# Substitutions in a minibinder against a Dyadobacter PIN domain-containing protein

Target sequence: MRYFLDTNILLAYLRKHNLVNTLQKYFEDEGGVSQMFTSAVCMAELTSIGIQNNWGEQKMKALNSIEESVLIIKELKKPIIQRYAEIDAFSQDRLPKKPLKCSARNMGKNDLWIAATASVLSATLVTTDKDFDHLNKEFLNVTRFDLN

Starting binder sequence: ELTLEERIERNERAYRVFFRRFFRFYFEFFDDGDDDDDDDDEGYDEAEEEFQAFKRIFRVFQRALRKAYEELIDEAQ

Backbone model:
């Protein structure tokens, strides 16, 4: 199974949040991880959080080490751009061939890039954000964990 | 003469082996850095060397993985 980790999942690992135990069991129970992805968008959000919280050398070293366990998608190629537009239209109930079955919404722009990239890669999005729920089984598989 | 799909499957099989070792190893050796640790942790030094050796191998492998996935993305509709 391919997995795409959003910012909050990566942050949970960096902070050794209790969620890490749940994530470890989830990945072990899934019969083997074929690839882990994230995006430059998620890395930018993590770097911003590190700056805002005045992270020290050890935490910044840990942030930089993410590149050694997770494949970071850095380019927004045409297939991802097309998927971004489709997900955005679908989320606003403006994609005629694929009617939305819940309340229409304007997704955040970073969330659109994250979902589009994971969808094109055929990766399961692992997240703590309920803003992806309406995309589950429509554009990609979404596995959501609660931070609480 | 492997197809794109065969190259990805081969790389993903190899990644599963490295992921189990690397992911567990990664989180066993990072702490907050604020603990008053003693300096005589002998197992820590050996694990750090093993971790660095693993990272060198993984970097060589990553270039092939990235290229295969970039080709996969280019072929998506």
């Amino acid at each position: 199974m391919r997995y795409f980790l959003d910012t909050n999942i990566l942050l949970a690992y960096l902070r050794k949040h209790n969620l890490v135990n749940t994530l470890q069991k989830y990945f072990e129970d899934e019969g083997g991880v074929s690839q882990m992805f994230t995006s430059a968008v998620c890395m930018a959000e993590l770097t911003s959080i590190g700056i805002q919280n005045n992270w020290g050398e050890q935490k910044m070293k840990a942030l930089n080490s993410i590149e050694e366990s997770v494949l970071i998608i850095k380019e927004l190629k045409k297939p991802i751009i097309q998927r971004y537009a489709e997900i955005d239209a679908f989320s606003q109930d403006r994609l005629p061939k694929k009617p939305l079955k819940c309340s229409a919404r304007n997704m955040g722009k970073n969330d659109l890039w994250i979902a589009a990239t994971a969808s094109v890669l055929s990766a399961t999005l692992v997240t703590t954000d309920k803003d992806f729920d309406h995309l589950n089984k429509e554009f990609l598989n979404v596995t959501r964990f609660d931070l609480n | 003469e492997l197809t794109l799909e065969e190259r990805i499957e081969r790389n993903e099989r190899a990644y599963r082996v490295f992921f189990r070792r690397f992911f567990r190893f990664y989180f066993e050796f990072f702490d907050d850095g604020d603990d008053d640790d003693d300096d005589d942790d002998e197992g820590y030094d050996e694990a750090e060397e093993e971790f660095q050796a693993f990272k060198r191998i993984f970097r060589v492998f990553q270039r092939a993985l990235r290229k295969a996935y970039e080709e996969l993305i280019d072929e998506a509709q």

The target was a PIN domain-containing protein from Dyadobacter, or possibly one domain of it. The 77-residue binder met it with two helices. Helix 1 lay against target Arg2, Tyr13 and the stretch from Gly32 to Met36. Helix 2 ran past target Glu68 and Leu71 to a largely hydrophobic patch around target Ile80, Val120 and Leu121.

All structures and outcomes were computed, not measured in an assay. Each step modified the best design so far, called the parent. Residues belong to the binder unless assigned to the target.

## 1. p.Phe22Val and p.Arg66Gln

The p.Phe22Val, p.Arg66Gln variant's predicted grip on the target was looser than before. In the parent, Arg66 lay against target Leu71 and hydrogen-bonded to the target Ile72 backbone, despite the like charge of nearby target Lys74. Phe22 made no consistent contact. The variant could not be placed reliably, and neither substitution could be singled out.

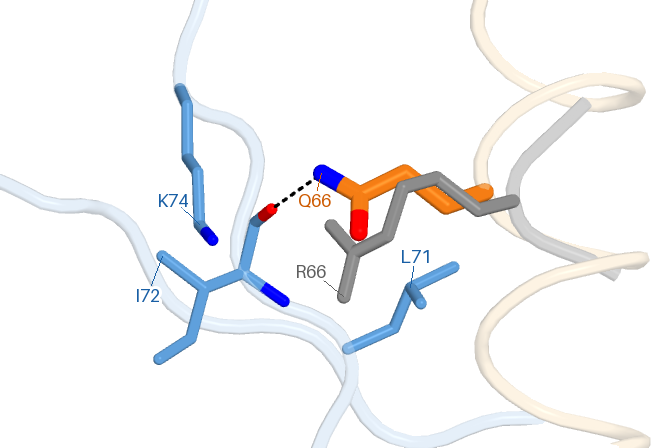
p.Arg66Gln, with the old side chain gray, the new one orange, and target Leu71, Ile72 and Lys74 blue. Each close-up shows one of several predicted models, with close polar atoms joined by dashes; the text counts only contacts that most of the models share.

## 2. p.Ile8Thr and p.Phe27Val

With p.Ile8Thr and p.Phe27Val, modelled binding fell far short of the parent's. In helix 1, Ile8 had grazed target Arg2, and Phe27 had rested on target Tyr13. No credible binding mode remained. Losing the aromatic pairing may have mattered, but it was not tested alone.

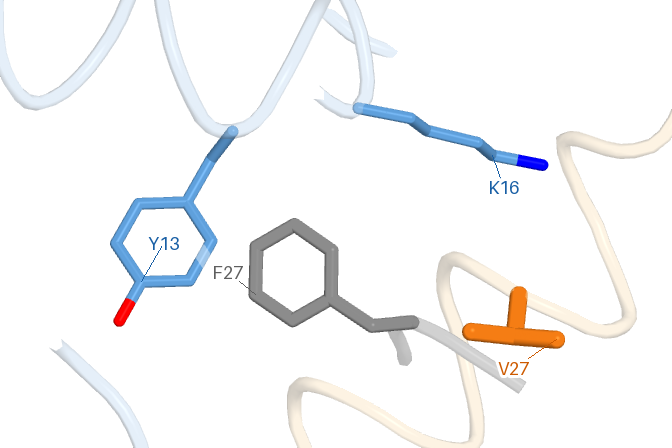
p.Phe27Val overlaid on the parent's pose, with target Tyr13 and Lys16.

## 3. p.Tyr69Phe

Introduced into the binder, p.Tyr69Phe compromised predicted affinity. Tyr69 of helix 2 had contacted target Arg2, Gln35, Phe37 and Leu71. Without its hydroxyl, the ring exchanged target Gln35 for Leu121, and elsewhere Arg16 lost its hydrogen bond to target Ser34. The hydroxyl may have suited this partly polar surface.

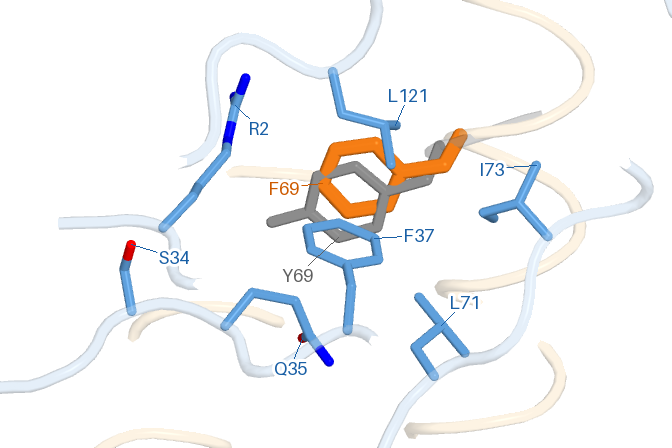
p.Tyr69Phe among target residues including Arg2, Gln35, Phe37, Leu71 and Leu121.

## 4. p.Asp39Arg, p.Leu65Gln, p.Tyr69Phe and p.Leu72Phe

When introduced together, p.Asp39Arg, p.Leu65Gln, p.Tyr69Phe and p.Leu72Phe improved predicted binding, and all four were carried forward. Leu65 had only brushed target Gln35 and Leu71, whereas Gln65 hydrogen-bonded to the first and leaned on the second. Phe72 settled against target Leu121, where Leu72 had skimmed target Arg2. Phe69 retained target Arg2 and Phe37, and loop position 39 stayed unengaged.

Since p.Tyr69Phe alone had been unfavorable, its companions presumably compensated, perhaps through the new amide at 65 or the larger hydrophobe at 72.

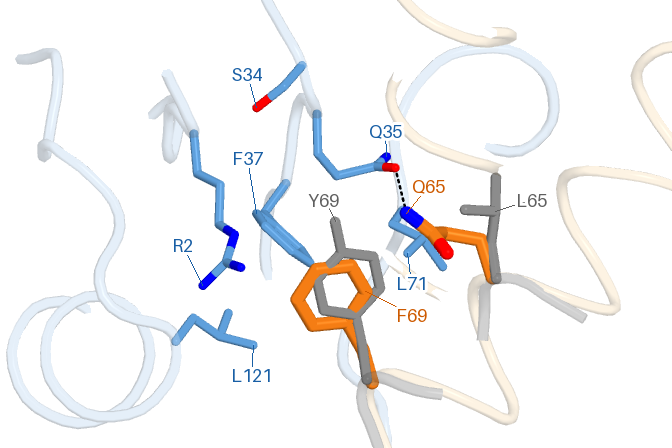
p.Tyr69Phe and p.Leu65Gln, with target residues including Arg2, Gln35, Phe37 and Leu71.

## 5. p.Phe23Met

The prediction was that if p.Phe23Met were made, binding would improve, and this variant became the parent. Phe23 had touched target Tyr13, Met36 and Ser69, of which methionine kept only the first. However, Phe22 gained target Ser65, Phe27 gained target Gln24, and Tyr26 hydrogen-bonded to the target Tyr13 backbone. A slimmer, flexible side chain may have let its helix 1 neighbors seat better.

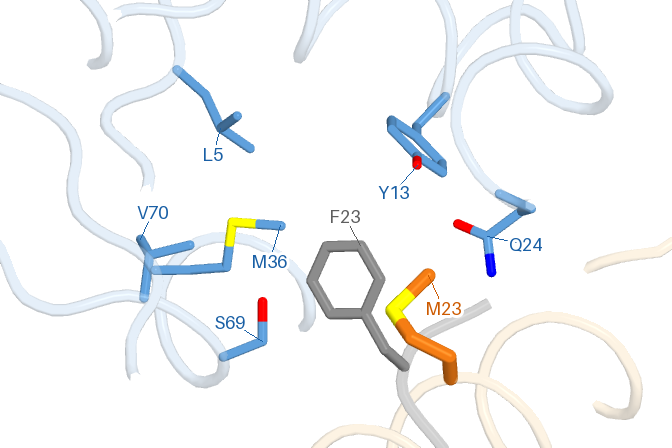
p.Phe23Met, with target residues including Tyr13, Gln24, Met36 and Ser69.

## 6. p.Tyr15Lys and p.Arg20Trp

The p.Tyr15Lys, p.Arg20Trp variant lost much of its predicted affinity and had no dependable pose. Tyr15 had covered target Val33 through Met36 and hydrogen-bonded to the target Ser69 backbone, while Arg20 had no regular partner. Replacing that ring with a charged chain was the likelier cause, although tryptophan could have contributed.

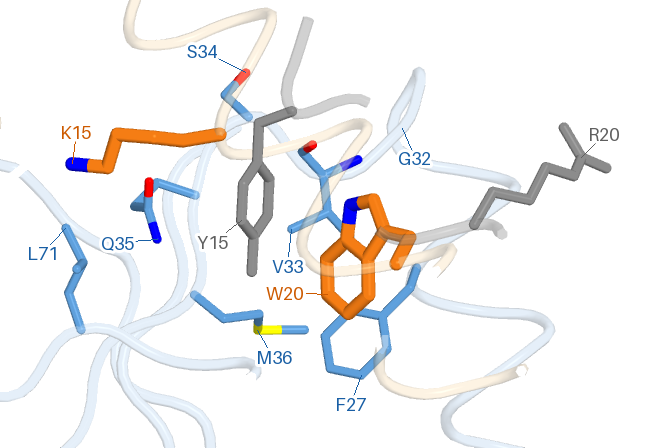
p.Tyr15Lys and p.Arg20Trp overlaid on the parent's pose, with target residues including Gly32 through Met36.

## 7. p.Glu12His

The p.Glu12His variant's computed grip was far looser than the parent's. Glu12 of helix 1 had formed a salt bridge with target Arg2 and touched target Ser34. Histidine, usually neutral, cannot replace that charge pairing, which may explain why no well-defined complex emerged.

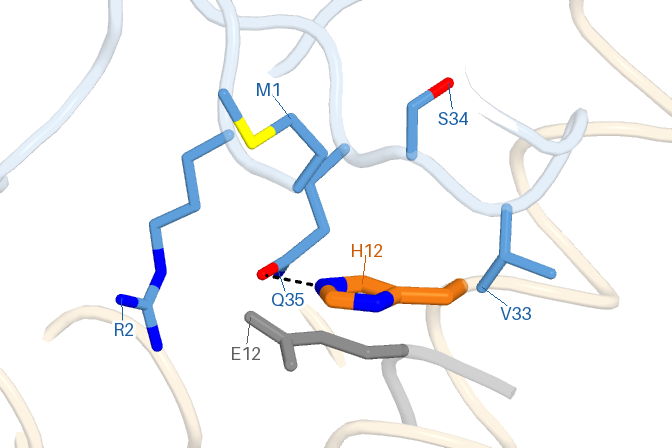
p.Glu12His, with target residues including Arg2 and Ser34.

## 8. p.Phe58Met

The p.Phe58Met variant greatly underperformed the parent in modelled binding, and its placement was uncertain. Phe58 of helix 2 had only grazed target Glu68, so the contacts did not explain the loss. The ring might have supported the binder's own fold.

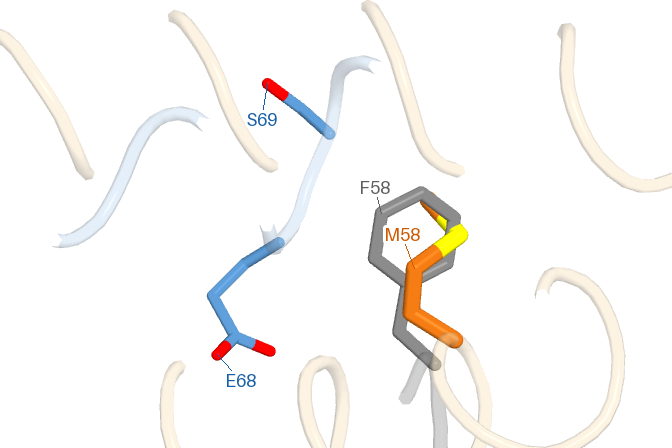
p.Phe58Met, with target Glu68 and Ser69.

## 9. p.Phe61Leu

Introduced into helix 2, p.Phe61Leu gave an improved predicted affinity and was retained. Neither side chain touched the target consistently, but neighboring Gln62 gained a hydrogen bond to target Gln35. The benefit was presumably indirect, perhaps through adjusted helix packing.

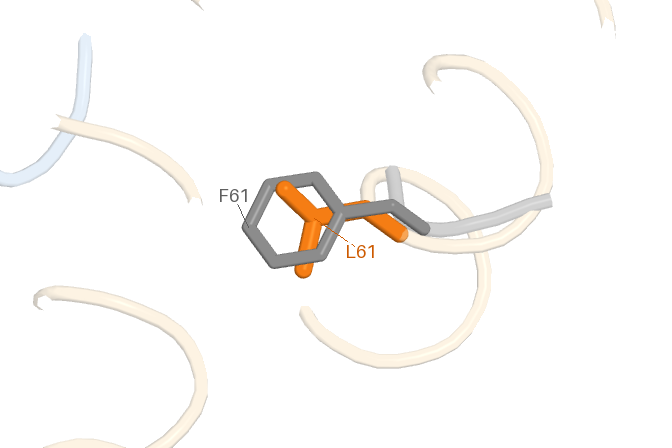
p.Phe61Leu, with no target residue near enough to draw.

## 10. p.Tyr15Phe

When introduced into the new parent, p.Tyr15Phe impaired predicted binding. The ring still covered target Val33 through Met36, but the hydrogen bonds to the backbones of target Met36 and Ser69 disappeared. The hydroxyl thus seemed to provide anchoring that packing alone could not.

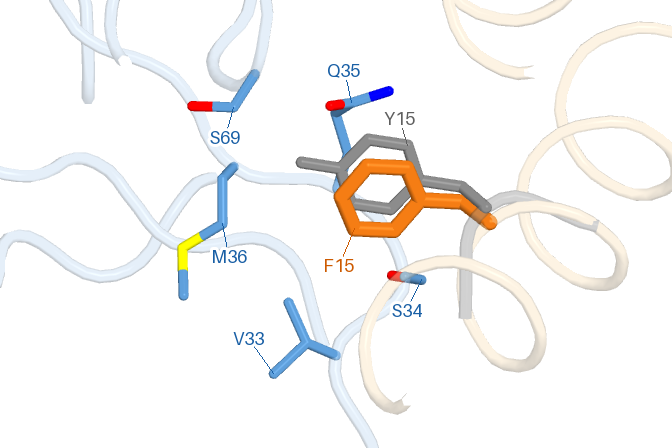
p.Tyr15Phe, with target Val33 through Met36 and Ser69.

## 11. p.Tyr15Phe and p.Asp32Gln

If p.Tyr15Phe and p.Asp32Gln were combined, the prediction indicated, binding would be compromised. Position 15 again lost its hydrogen bonds, this time along with its packing against target Met36. Position 32 traded a marginal contact with target Lys16 for one with target Gln58, which evidently did not make up for the missing hydroxyl.

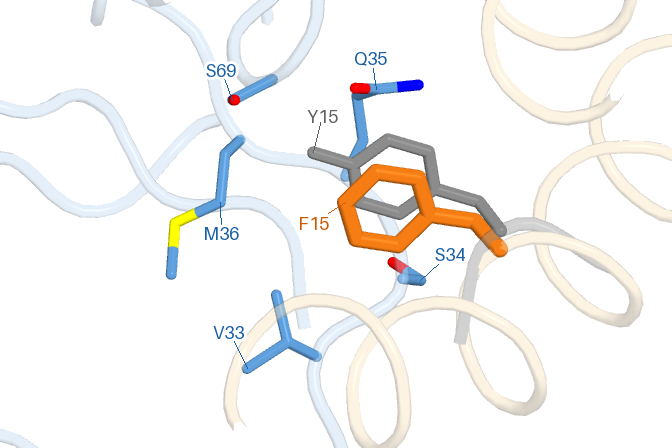
p.Tyr15Phe beside target Val33 through Met36 and Ser69.

## 12. p.Met23Tyr

The p.Met23Tyr variant lost predicted affinity. Tyrosine kept target Tyr13 and added target Gln24, yet Phe22 left target Ser65 and Tyr26 lost its bond to the target Tyr13 backbone. Both of these lost contacts had arrived with methionine, supporting the inference that a ring at 23 hindered its neighbors.

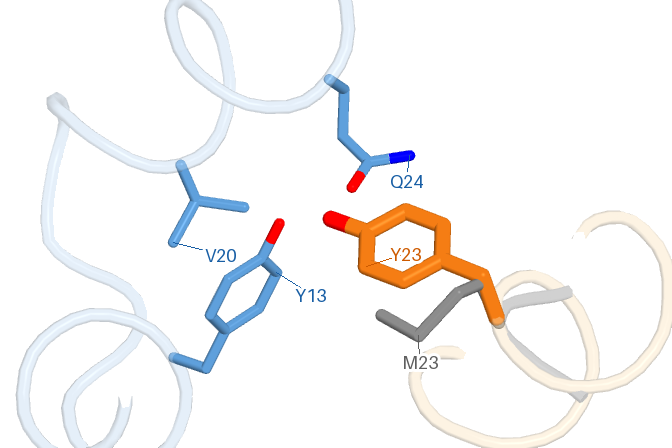
p.Met23Tyr, with target Tyr13, Val20 and Gln24.

## 13. p.Ile8Leu

The p.Ile8Leu variant's expected grip was about as tight as before, and the parent kept isoleucine. Both isomers only skimmed target Arg2, consistent with a conservative change at the interface rim. Elsewhere, Gln62 gained a hydrogen bond to the target Glu68 backbone while Arg16 lost its bond to target Ser34.

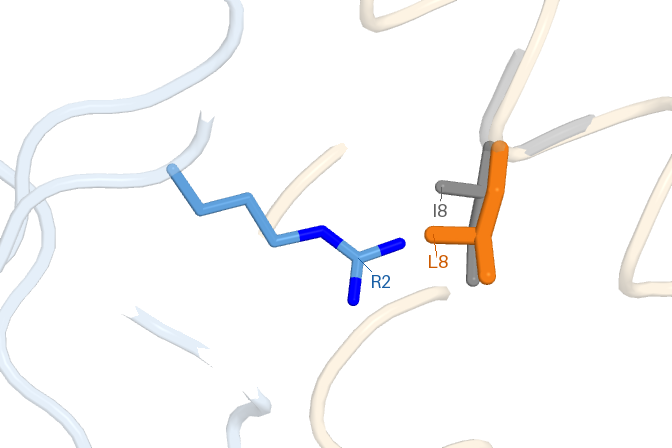
p.Ile8Leu, with target Arg2.

## 14. p.Phe29Trp, p.Lys55Glu, p.Arg66Val and p.Ile73Asp

With p.Phe29Trp, p.Lys55Glu, p.Arg66Val and p.Ile73Asp, computed binding fell far below the parent's, leaving no trustworthy pose. The Phe29 backbone had bonded to target Gln58, Lys55 had paired with target Glu68, and Arg66 had engaged target Leu71 and Ile72. Binder Ile73 had nestled among target Ile73, Lys77, Pro79, Ile80, Val120 and Leu121. Charge repulsion at 55 and a buried carboxylate at 73 were plausible causes, though neither was isolated.

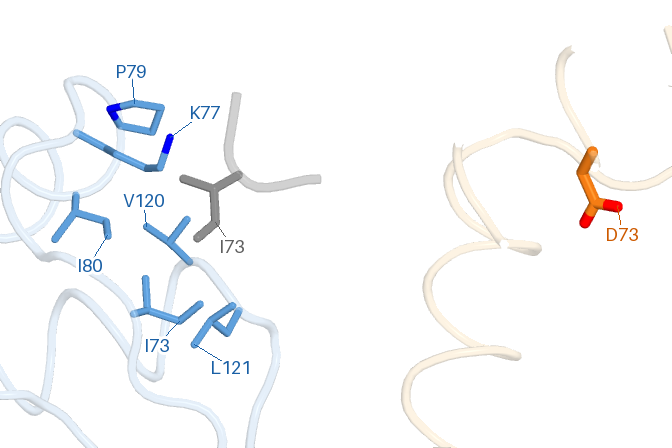
p.Ile73Asp overlaid on the parent's pose, with target Ile73, Lys77, Pro79, Ile80, Val120 and Leu121.

## 15. p.Glu12His and p.Met23Ser

Introduced together, p.Glu12His and p.Met23Ser severely compromised predicted affinity, and no convincing complex formed. Glu12 had paired with target Arg2, and Met23 had rested on target Tyr13. Because p.Glu12His alone had caused a large loss, serine's effect could not be judged.

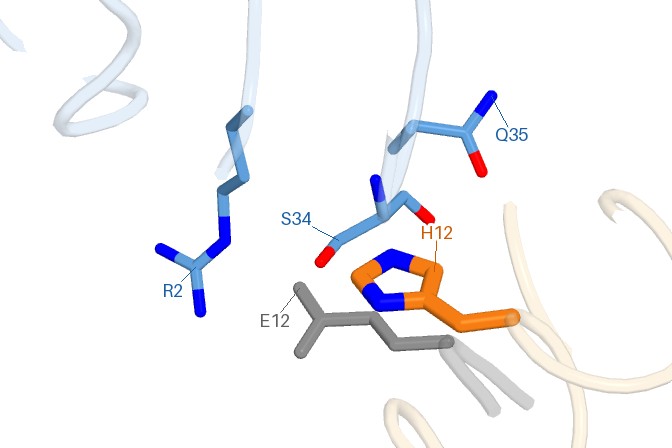
p.Glu12His overlaid on the parent's pose, with target Arg2, Ser34 and Gln35.

## 16. p.Gln62Leu and p.Glu70Ser

When introduced into helix 2, p.Gln62Leu and p.Glu70Ser improved predicted binding, and both were kept. Leu62 lay against target Ser69, giving up glutamine's hydrogen bonds to target Gln35 and the target Val70 backbone. Glu70 had simply touched target Lys77, whereas Ser70 hydrogen-bonded to it through both side chain and backbone. Either change might have outweighed the lost bonds, which included that of Arg66 to target Ile72.

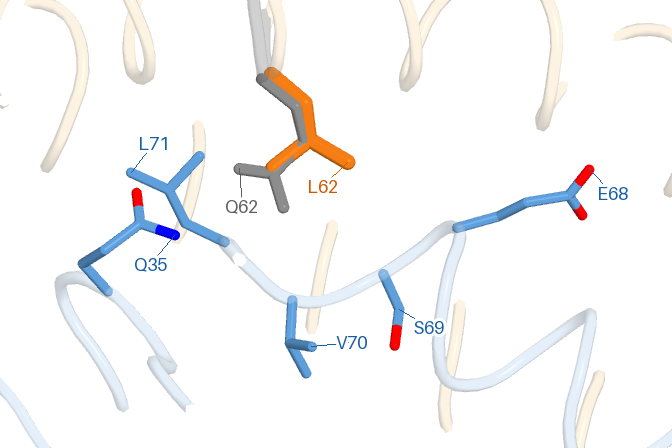
p.Gln62Leu, with target Gln35 and Glu68 through Leu71.

## The resulting design

The overall best design, from step 16, was predicted to bind far better than the start. It carried p.Phe23Met, p.Asp39Arg, p.Phe61Leu, p.Gln62Leu, p.Leu65Gln, p.Tyr69Phe, p.Glu70Ser and p.Leu72Phe.

Final binder sequence: ELTLEERIERNERAYRVFFRRFMRFYFEFFDDGDDDDDRDDEGYDEAEEEFQAFKRIFRVLLRAQRKAFSEFIDEAQ

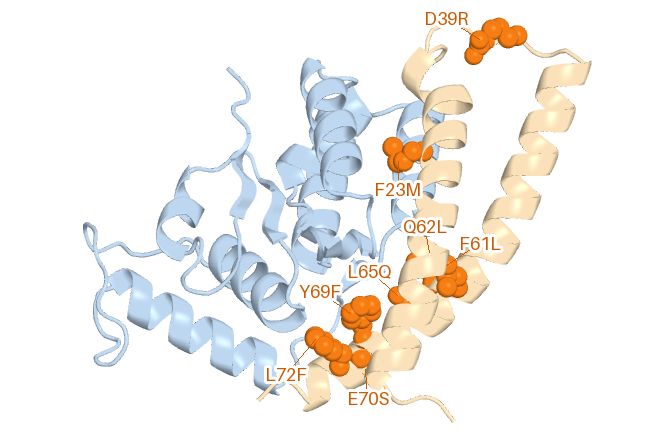
The final complex, with the target pale blue, the binder pale orange, and side chains differing from the start as orange spheres.

## What the predictions favored

On helix 1, the predictions favored glutamate at 12 opposite target Arg2, tyrosine at 15 with its hydroxyl reaching the target backbone, and flexible methionine at 23 beside target Tyr13, flanked by aromatics at 22, 26 and 27. On helix 2, they favored phenylalanine at 58 and leucine at 61, despite little or no direct contact.

Other preferences rested on grouped substitutions and modelled contacts. These were hydrophobes at 69, 72 and 73 around target Leu121, lysine at 55 for target Glu68, leucine at 62 for target Ser69, glutamine at 65 for target Gln35, arginine at 66 along target Leu71, and serine at 70 with aspartate at 74 for target Lys77.

The predictions argued against histidine at 12, losing the hydroxyl at 15, rings at 23, methionine at 58 and p.Tyr69Phe on its own. Less directly, they disfavored shrinking the ring at 27, reversing the charge at 55, and placing charges at 15 or 73.